The target, the enamine deaminase RidA from Actinomycetes: MSTGVRLVRNHELSQTVQYAYASVADVPVRAIWAAGACPLDAEGKTVAVGDIAGQTHRTMQNLVAALESAGASLTDVTKTTVYVASSHQSDLVEAWEVYREYMGAHDVPSTLLGVAALGYDDQLVEVEAVAVITGENTGPASS

The starting design, a 92-residue minibinder: GIRSVYLLVIFSDARGRPPLSFFASTKSASADARGLPISERAEALMAELARLVRDGAPDAEIQRVAQQLVDAVKAQAPGLVTRVRLRRVRDD

Here is the predicted structure of the unmutated complex.
Amino acid sequence: MSTGVRLVRNHELSQTVQYAYASVADVPVRAIWAAGACPLDAEGKTVAVGDIAGQTHRTMQNLVAALESAGASLTDVTKTTVYVASSHQSDLVEAWEVYREYMGAHDVPSTLLGVAALGYDDQLVEVEAVAVITGENTGPASS
Amino acid sequence: GIRSVYLLVIFSDARGRPPLSFFASTKSASADARGLPISERAEALMAELARLVRDGAPDAEIQRVAQQLVDAVKAQAPGLVTRVRLRRVRDD
């Protein structure tokens, strides 16, 4: 977790959830909105067709690569949304469990949704993230 | 019942970046090595794990070979933190 960013709990809300209820940056930040990562290969084709866990694995690796291009890592993430193309909660749990293995102890605010379809052929999983970096690089951009 | 089986092995650095990860299920297998060259031994162990998982081998055998993979990678890069997850996804 970046210095100056904190996870927020609330004693009047359920204590059993696997995520903090909010992330708060108390200092100036460089903010990163990552595009929803998809389980695509370099040619833009969906991999692990029919395999929610496999697609989540590839999606998280693509998210890591995208964050690295922006100078961030998974520990800089402050919010995620996990989309699964399914109406069955067991499919959502399958994706969530792989997602959680990548996040480890980093239990940022997160939303898990079943949706009717995602944007690429055979796509079953997508993960959207916001990340923040604190420090010298958070100064105003030059015009 | 059990709908599928997967193995996930993640090797992470101190900042939580995973220079190497390996996934195998009954349907697919892949490795991402974007920061750590894969040795011939680790590559052979990944291929064996993919076959064991695809073929429904006992958990103990998969875990034994997964530990060999962990040992081989940590011999190359001892500072990495390893997570291993063997999961049987059940019907509800």
């Amino acid at each position: 977790m970046s210095t100056g960013v904190r996870l927020v709990r609330n004693h009047e809300l359920s204590q059993t959830v696997q995520y903090a209820y909010a992330s708060v940056a108390d200092v100036p930040v460089r903010a990163i909105w990552a595009a929803g990562a998809c389980p695509l290969d370099a040619e833009g084709k969906t991999v692990a067709v029919g395999d929610i866990a496999g697609q989540t694995h590839r999606t998280m690796q693509n998210l890591v690569a995208a964050l690295e291009s922006a100078g961030a890592s998974l520990t800089d993430v402050t919010k995620t949304t996990v989309y699964v193309a399914s109406s069955h909660q067991s499919d959502l749990v399958e994706a969530w469990e792989v997602y959680r293995e990548y996040m480890g102890a980093h239990d940022v605010p997160s939303t898990l949704l079943g949706v009717a379809a995602l944007g690429y052929d055979d796509q079953l999983v997508e993960v959207e993230a916001v990340a923040v970096i604190t420090g010298e690089n958070t100064g105003p951009a030059s015009s | 019942g059990i709908r599928s089986v997967y193995l996930l092995v993640i090797f992470s650095d101190a900042r939580g970046r995973p220079p190497l990860s390996f996934f195998a299920s009954t349907k697919s297998a892949s490795a991402d090595a974007r920061g750590l060259p894969i040795s011939e031994r680790a590559e052979a162990l990944m291929a064996e794990l993919a076959r064991l998982v695809r073929d429904g081998a006992p958990d103990a055998e998969i875990q034994r070979v997964a530990q060999q993979l962990v040992d081989a990678v940590k011999a190359q890069a001892p500072g990495l933190v390893t997570r291993v997850r063997l999961r049987r996804v059940r019907d509800d």

The site was a mostly helical surface of RidA, which the binder met with its strands and loops. In the middle, binder Tyr6, Leu8, Ile10 and Phe23 covered a patch that included target Ala53, Gly54, His57, Val98 and Tyr102, while binder Ser21 hydrogen-bonded to target Gln61 and Tyr102. Binder Arg3, Arg83, Arg85 and Arg87 faced an acidic stretch of target helix carrying Asp91, Glu94, Glu97 and Glu101. Binder Ser25, Lys27 and Ser28 gathered around target Asp51.

All structures and changes in binding described here came from computation, not experiment.

## Design 1: positions 23 and 27

With threonine in place of Phe23 and tyrosine in place of Lys27, predicted affinity was far lower than for the starting design. No reliable binding pose emerged. Phe23 had covered target Ala53, Gly54 and His57, a surface probably too broad for threonine, but replacing Lys27, which had hydrogen-bonded to the backbone of target Gly50, may also have contributed.

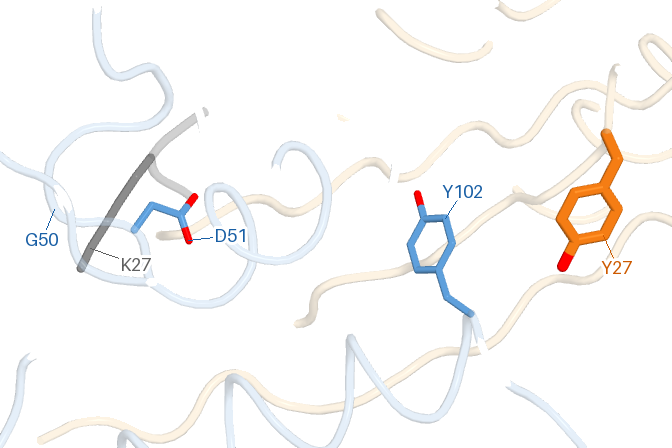
Tyrosine (orange) in place of binder Lys27 (gray), overlaid on the earlier pose, with target Gly50, Asp51 and Tyr102 in blue. These views use one predicted model apiece and draw its polar contacts as dashes; the discussion ignores those that don't recur across predictions.

## Design 2: positions 3, 85 and 89

Lysine in place of Arg3, histidine in place of Arg85 and methionine in place of Val89 left predicted affinity about the same. Lys3 preserved the salt bridges to target Asp91 and Glu94, His85 hydrogen-bonded to target Glu101 instead of forming a salt bridge, and Met89 reached target Val93. The new side chains seemed to do much the same jobs, and the starting sequence remained the working design.

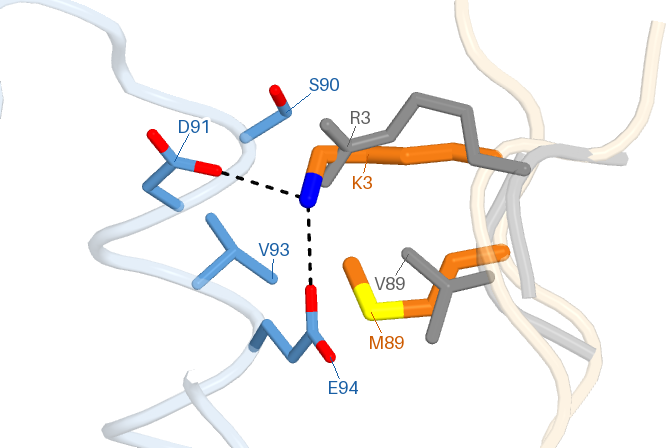
Lysine in place of binder Arg3 and methionine in place of Val89, beside target Ser90, Asp91, Val93 and Glu94.

## Design 3: positions 3 and 83

The design with alanine in place of Arg3 and serine in place of Arg83 ranked far worse. It could not be placed on the target with confidence. Arg3 had paired with target Asp91 and Glu94, and Arg83 had hydrogen-bonded to the backbone of target Glu101 and Tyr102. Short, neutral side chains presumably lacked the reach and charge to stand in.

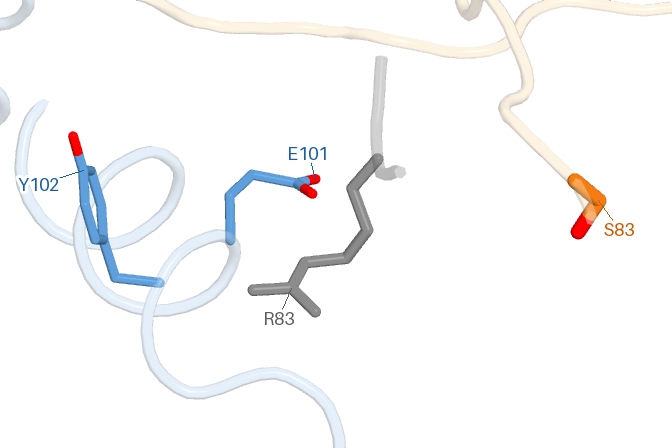
Serine in place of binder Arg83, overlaid on the earlier pose near target Glu101 and Tyr102.

## Design 4: positions 23, 32 and 34

Lysine in place of Phe23, threonine in place of Asp32 and phenylalanine in place of Arg34 decreased predicted affinity sharply. The pose was again uncertain. Burying a charge where the ring had met target Ala53 and Gly54 was a plausible cost, although Asp32 and Arg34 had both touched target Gln61 and could have mattered too.

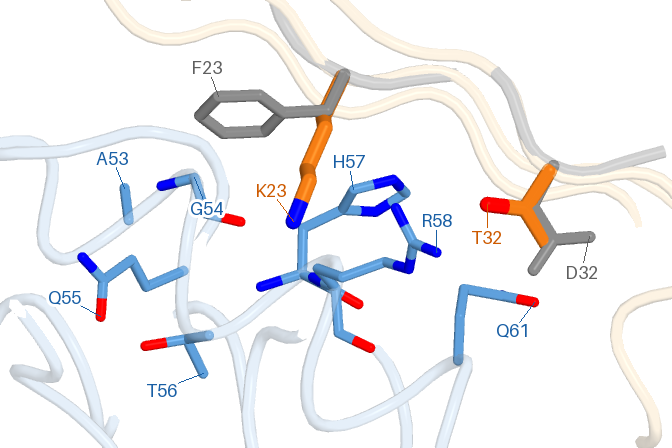
Lysine in place of binder Phe23 and threonine in place of Asp32, overlaid on the earlier pose by target Ala53 to Arg58 and Gln61.

## Design 5: positions 18 and 92

With valine in place of Pro18 and tyrosine in place of Asp92, predicted affinity increased. Val18 lay against target Val64 as the proline had, while Tyr92 gave the previously unengaged chain end a contact with target Ser90. Removing a negative side chain near the acidic helix may also have helped, though neither edit was tested alone. Elsewhere, binder Arg34 traded its hydrogen bond to target Gln61 for a salt bridge with Glu68. This became the working design.

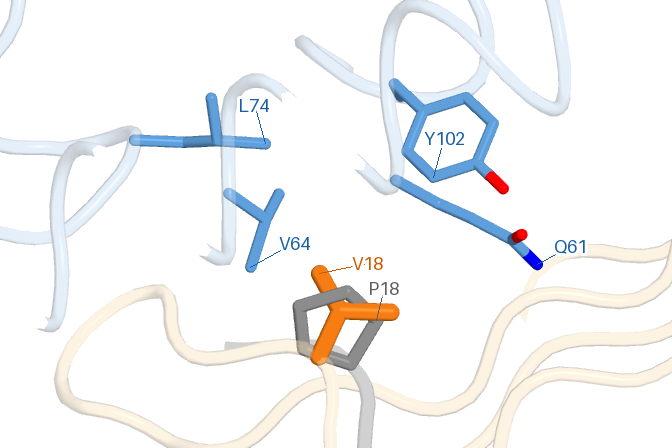
Valine in place of binder Pro18, among target Gln61, Val64, Leu74 and Tyr102.

## Design 6: positions 8, 85 and 87

Phenylalanine in place of Leu8, glycine in place of Arg85 and leucine in place of Arg87 gave a far lower predicted affinity. There was no dependable pose to interpret. The edits removed the charges that had paired with target Glu101 and Glu97, glycine may have loosened its strand, and the ring may have crowded target His57 and Tyr102.

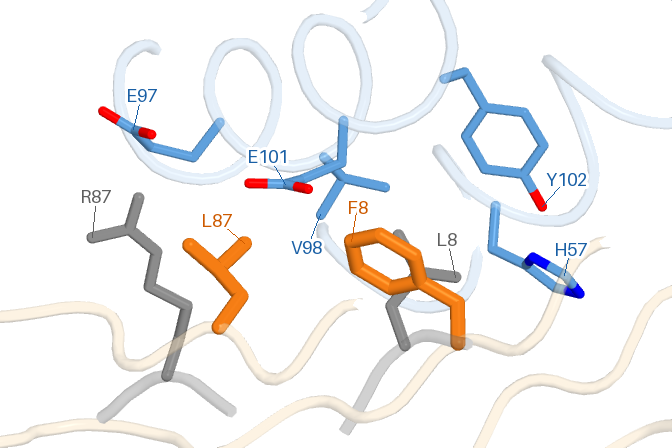
Phenylalanine in place of binder Leu8 and leucine in place of Arg87, with target His57, Glu97, Val98, Glu101 and Tyr102.

## Design 7: positions 28, 38 and 44

Carrying threonine in place of Ser28, valine in place of Ile38 and arginine in place of Ala44, this design ranked better. Thr28 kept the hydrogen bond to target Asp51 and added packing against it, as an extra methyl group might allow. Positions 38 and 44 made no steady target contact. Binder Asp32 also gained a salt bridge with target Arg58, although binder Arg34 now sat near that same positive charge. The gain could not be assigned to one edit, and all three entered the working design.

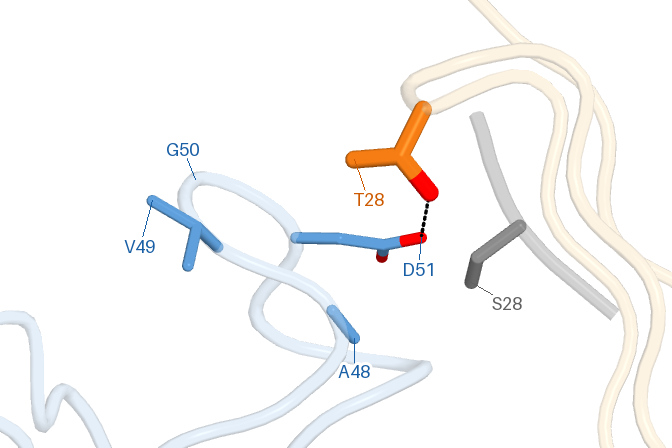
Threonine in place of binder Ser28, with the old binder overlaid on the new pose beside target Ala48 to Asp51.

## Design 8: positions 81, 82 and 85

With arginine in place of Val81, valine in place of Thr82 and leucine in place of Arg85, predicted affinity decreased. Leu85 rested against target Glu97 and Glu101 but could not supply the salt bridge to Glu101, a possible source of the loss. Positions 81 and 82 stayed out of the interface, and binder Tyr92 left target Ser90.

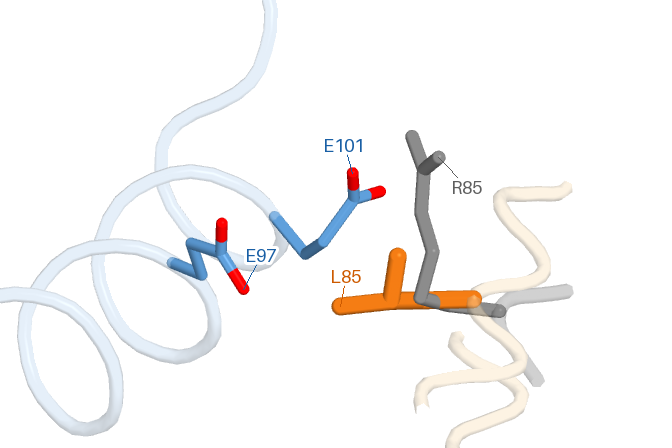
Leucine in place of binder Arg85, next to target Glu97 and Glu101.

## Design 9: positions 8, 32 and 85

Isoleucine in place of Leu8, serine in place of Asp32 and lysine in place of Arg85 produced a design that ranked far worse. Lys85 kept the salt bridge to target Glu101, which made the other edits likelier causes. Ile8 no longer reached target His57, and Ser32 gave up both His57 and the salt bridge to target Arg58, touching Gln61 instead.

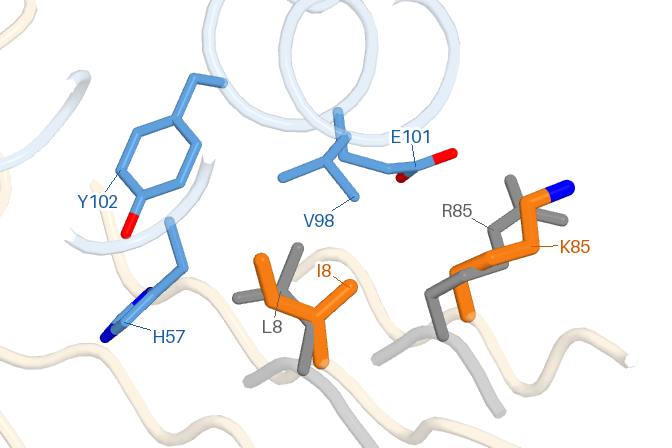
Isoleucine in place of binder Leu8 and lysine in place of Arg85, with target His57, Val98, Glu101 and Tyr102.

## Design 10: positions 81 and 85

For arginine in place of Val81 and leucine in place of Arg85, now with Thr82 retained, predicted affinity was lower than for the working design. Leu85 again offered target Glu101 packing without charge, and binder Asp32 lost its salt bridge to target Arg58. The edit at position 82 in design 8 had therefore not been needed for a decline.

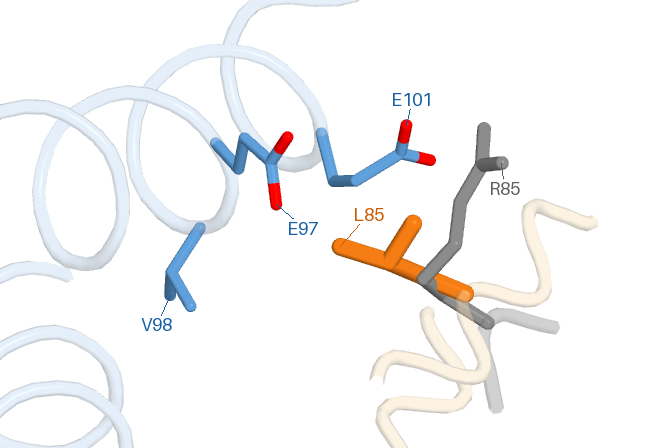
Target Glu97 and Glu101 beside leucine in place of binder Arg85.

## Design 11: positions 21, 23 and 34

With tyrosine in place of Ser21, glutamine in place of Phe23 and glutamate in place of Arg34, predicted affinity decreased steeply. The binder had no well-defined placement. Tyrosine may have been too bulky where serine had linked target Gln61 and Tyr102, and glutamine removed the ring over target Gly54. Any benefit from a negative charge near target Arg58 was hidden.

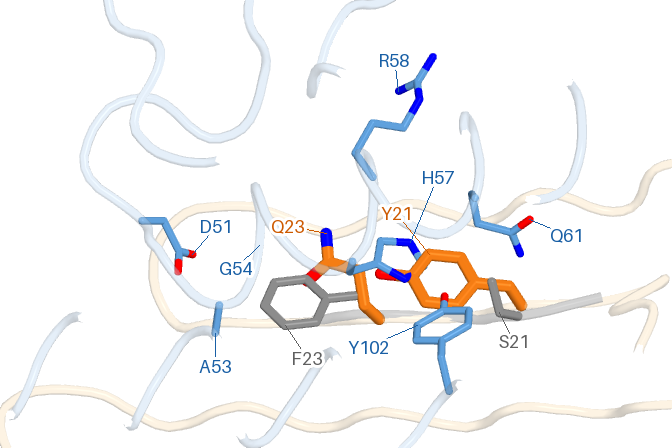
Glutamine in place of binder Phe23 and tyrosine in place of Ser21, overlaid on the earlier pose near target Ala53, Gly54, His57, Gln61 and Tyr102.

## Design 12: positions 29, 81 and 85

Proline in place of Ala29, together with arginine in place of Val81 and leucine in place of Arg85, gave a higher predicted affinity. Only the proline separated this from design 10, so it accounted for the reversal. The contacts did not explain why: Pro29 had no steady partner on the target, and Leu85 simply leaned on target Glu101. Proline restricts the backbone and may have steadied the binder loop facing target Asp51. All three edits joined the working design.

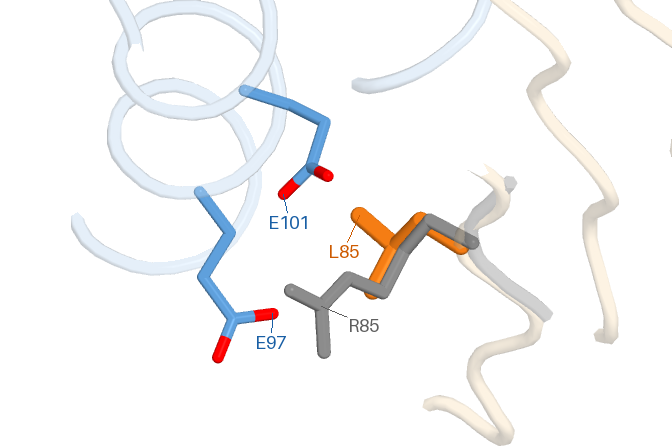
Leucine in place of binder Arg85, shown with target Glu97 and Glu101.

## Design 13: positions 32, 33 and 87

The combination of glutamate in place of Asp32, serine in place of Ala33 and histidine in place of Arg87 ranked far worse. Glu32 still paired with target Arg58 but lost the contacts with His57, suggesting that length mattered as well as charge. His87 only grazed target Glu97, where arginine had formed a salt bridge. Position 33 remained marginal to the interface.

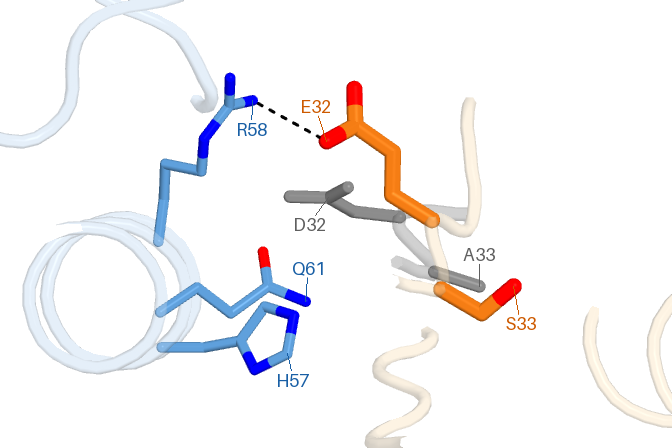
Glutamate in place of binder Asp32 and serine in place of Ala33, facing target His57, Arg58 and Gln61.

## Design 14: positions 18, 28 and 85

With alanine in place of Val18, arginine in place of Thr28 and valine in place of Leu85, predicted affinity was much lower. Ala18 scarcely reached target Val64 and Tyr102. Target Asp51 lost its hydrogen bonds from binder position 28 and Ser25. Val85 still touched target Glu101, so the loop edits seemed the likelier causes.

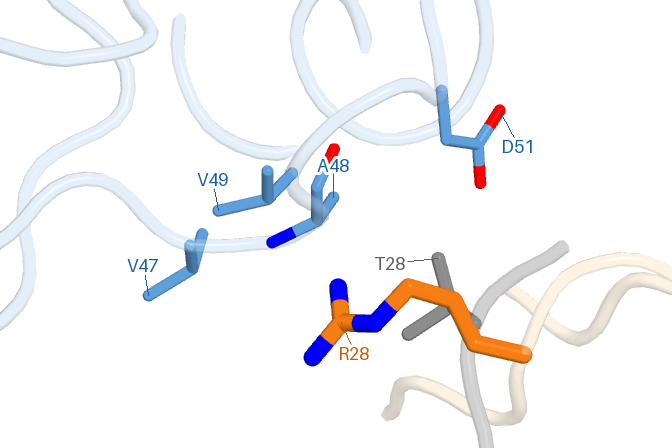
Arginine in place of binder Thr28, near target Val47, Ala48, Val49 and Asp51.

## Design 15: positions 3 and 8

Glutamate in place of Arg3 and alanine in place of Leu8 decreased predicted affinity. Neither new residue held a steady target contact. Glu3 was presumably repelled by target Asp91 and Glu94, and alanine appeared too short to fill the space among target His57, Val98, Glu101 and Tyr102.

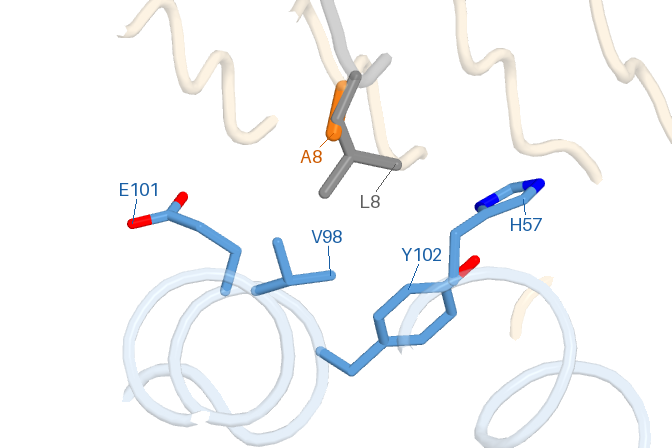
Alanine in place of binder Leu8, with target His57, Val98, Glu101 and Tyr102.

## Design 16: positions 8, 32 and 92

A design with phenylalanine in place of Leu8, alanine in place of Asp32 and aspartate in place of Tyr92 ranked far worse. Phe8 touched the same target residues as leucine, and the visible losses lay elsewhere. Ala32 lacked the salt bridge to target Arg58 and hardly met His57. Asp92 lost the tyrosine's packing against target His88 and Asp91 and its hydrogen bond to Asp91, perhaps through repulsion between the acids.

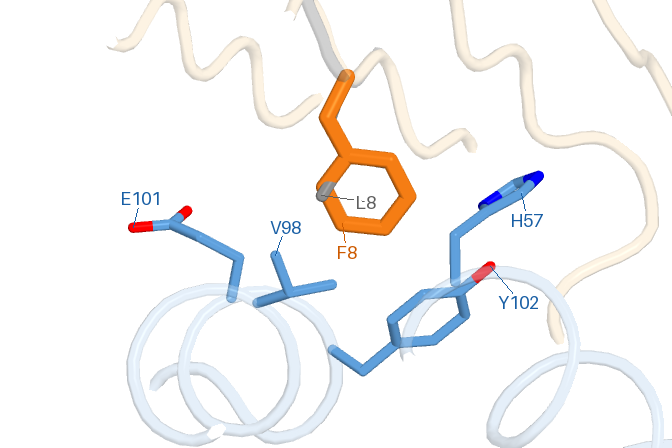
Phenylalanine in place of binder Leu8, among target His57, Val98, Glu101 and Tyr102.

## Design 17: positions 18, 34 and 92

With isoleucine in place of Val18, lysine in place of Arg34 and arginine in place of Tyr92, predicted affinity was lower. Ile18 touched target Tyr102 but no longer Val64. Arg92 kept contact with target His88 yet did not engage Asp91, despite its complementary charge. Lys34, like the arginine, hydrogen-bonded to target Asn62 and sat near the positive Arg58, though without packing against it. Several small losses may have added up.

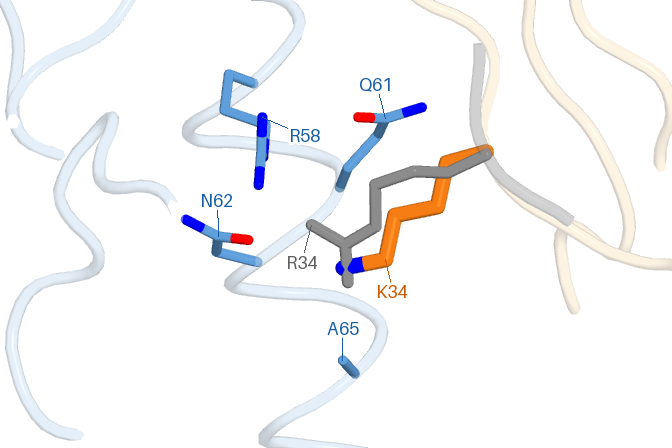
Lysine in place of binder Arg34, beside target Arg58, Gln61, Asn62 and Ala65.

## The resulting design and the target's preferences

The best overall was design 12: GIRSVYLLVIFSDARGRVPLSFFASTKTPSADARGLPVSERAERLMAELARLVRDGAPDAEIQRVAQQLVDAVKAQAPGLRTRVLLRRVRDY

It combined Val18 and Tyr92 from design 5, Thr28, Val38 and Arg44 from design 7, and Pro29, Arg81 and Leu85. Its predicted affinity was far higher than the starting design's, and its interface was modelled with confidence.

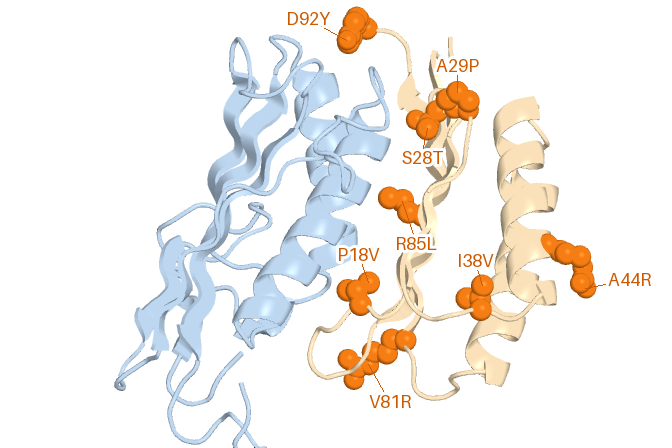
The whole final complex, with the target in pale blue, the binder in pale orange and side chains that differ from the start as orange spheres.

Because edits came in groups, most preferences at single positions remained inferences. In the centre, the predictions favored close nonpolar packing: binder Phe23 over target Ala53, Gly54 and His57, binder Leu8 between target His57 and Tyr102, and binder Val18 against target Val64. Every design that replaced Phe23 or Leu8 ranked worse. Binder Tyr6 and Ile10 completed this patch but were never varied.

Around it, the predictions favored short polar side chains: binder Ser21 for target Gln61 and Tyr102, binder Ser25 and Thr28 for target Asp51, and binder Asp32 for target His57 and Arg58. Proline at binder position 29 helped without a steady contact of its own.

Along the target's acidic helix, they favored arginine or lysine at binder position 3, arginine at 83 and 87, and tyrosine at 92, while position 85 could do without a salt bridge. They argued against acids at binder positions 3 and 92, polar replacements for the ring at 23, changes of size or shape at 8 and 32, and removing several positive charges facing that helix at once.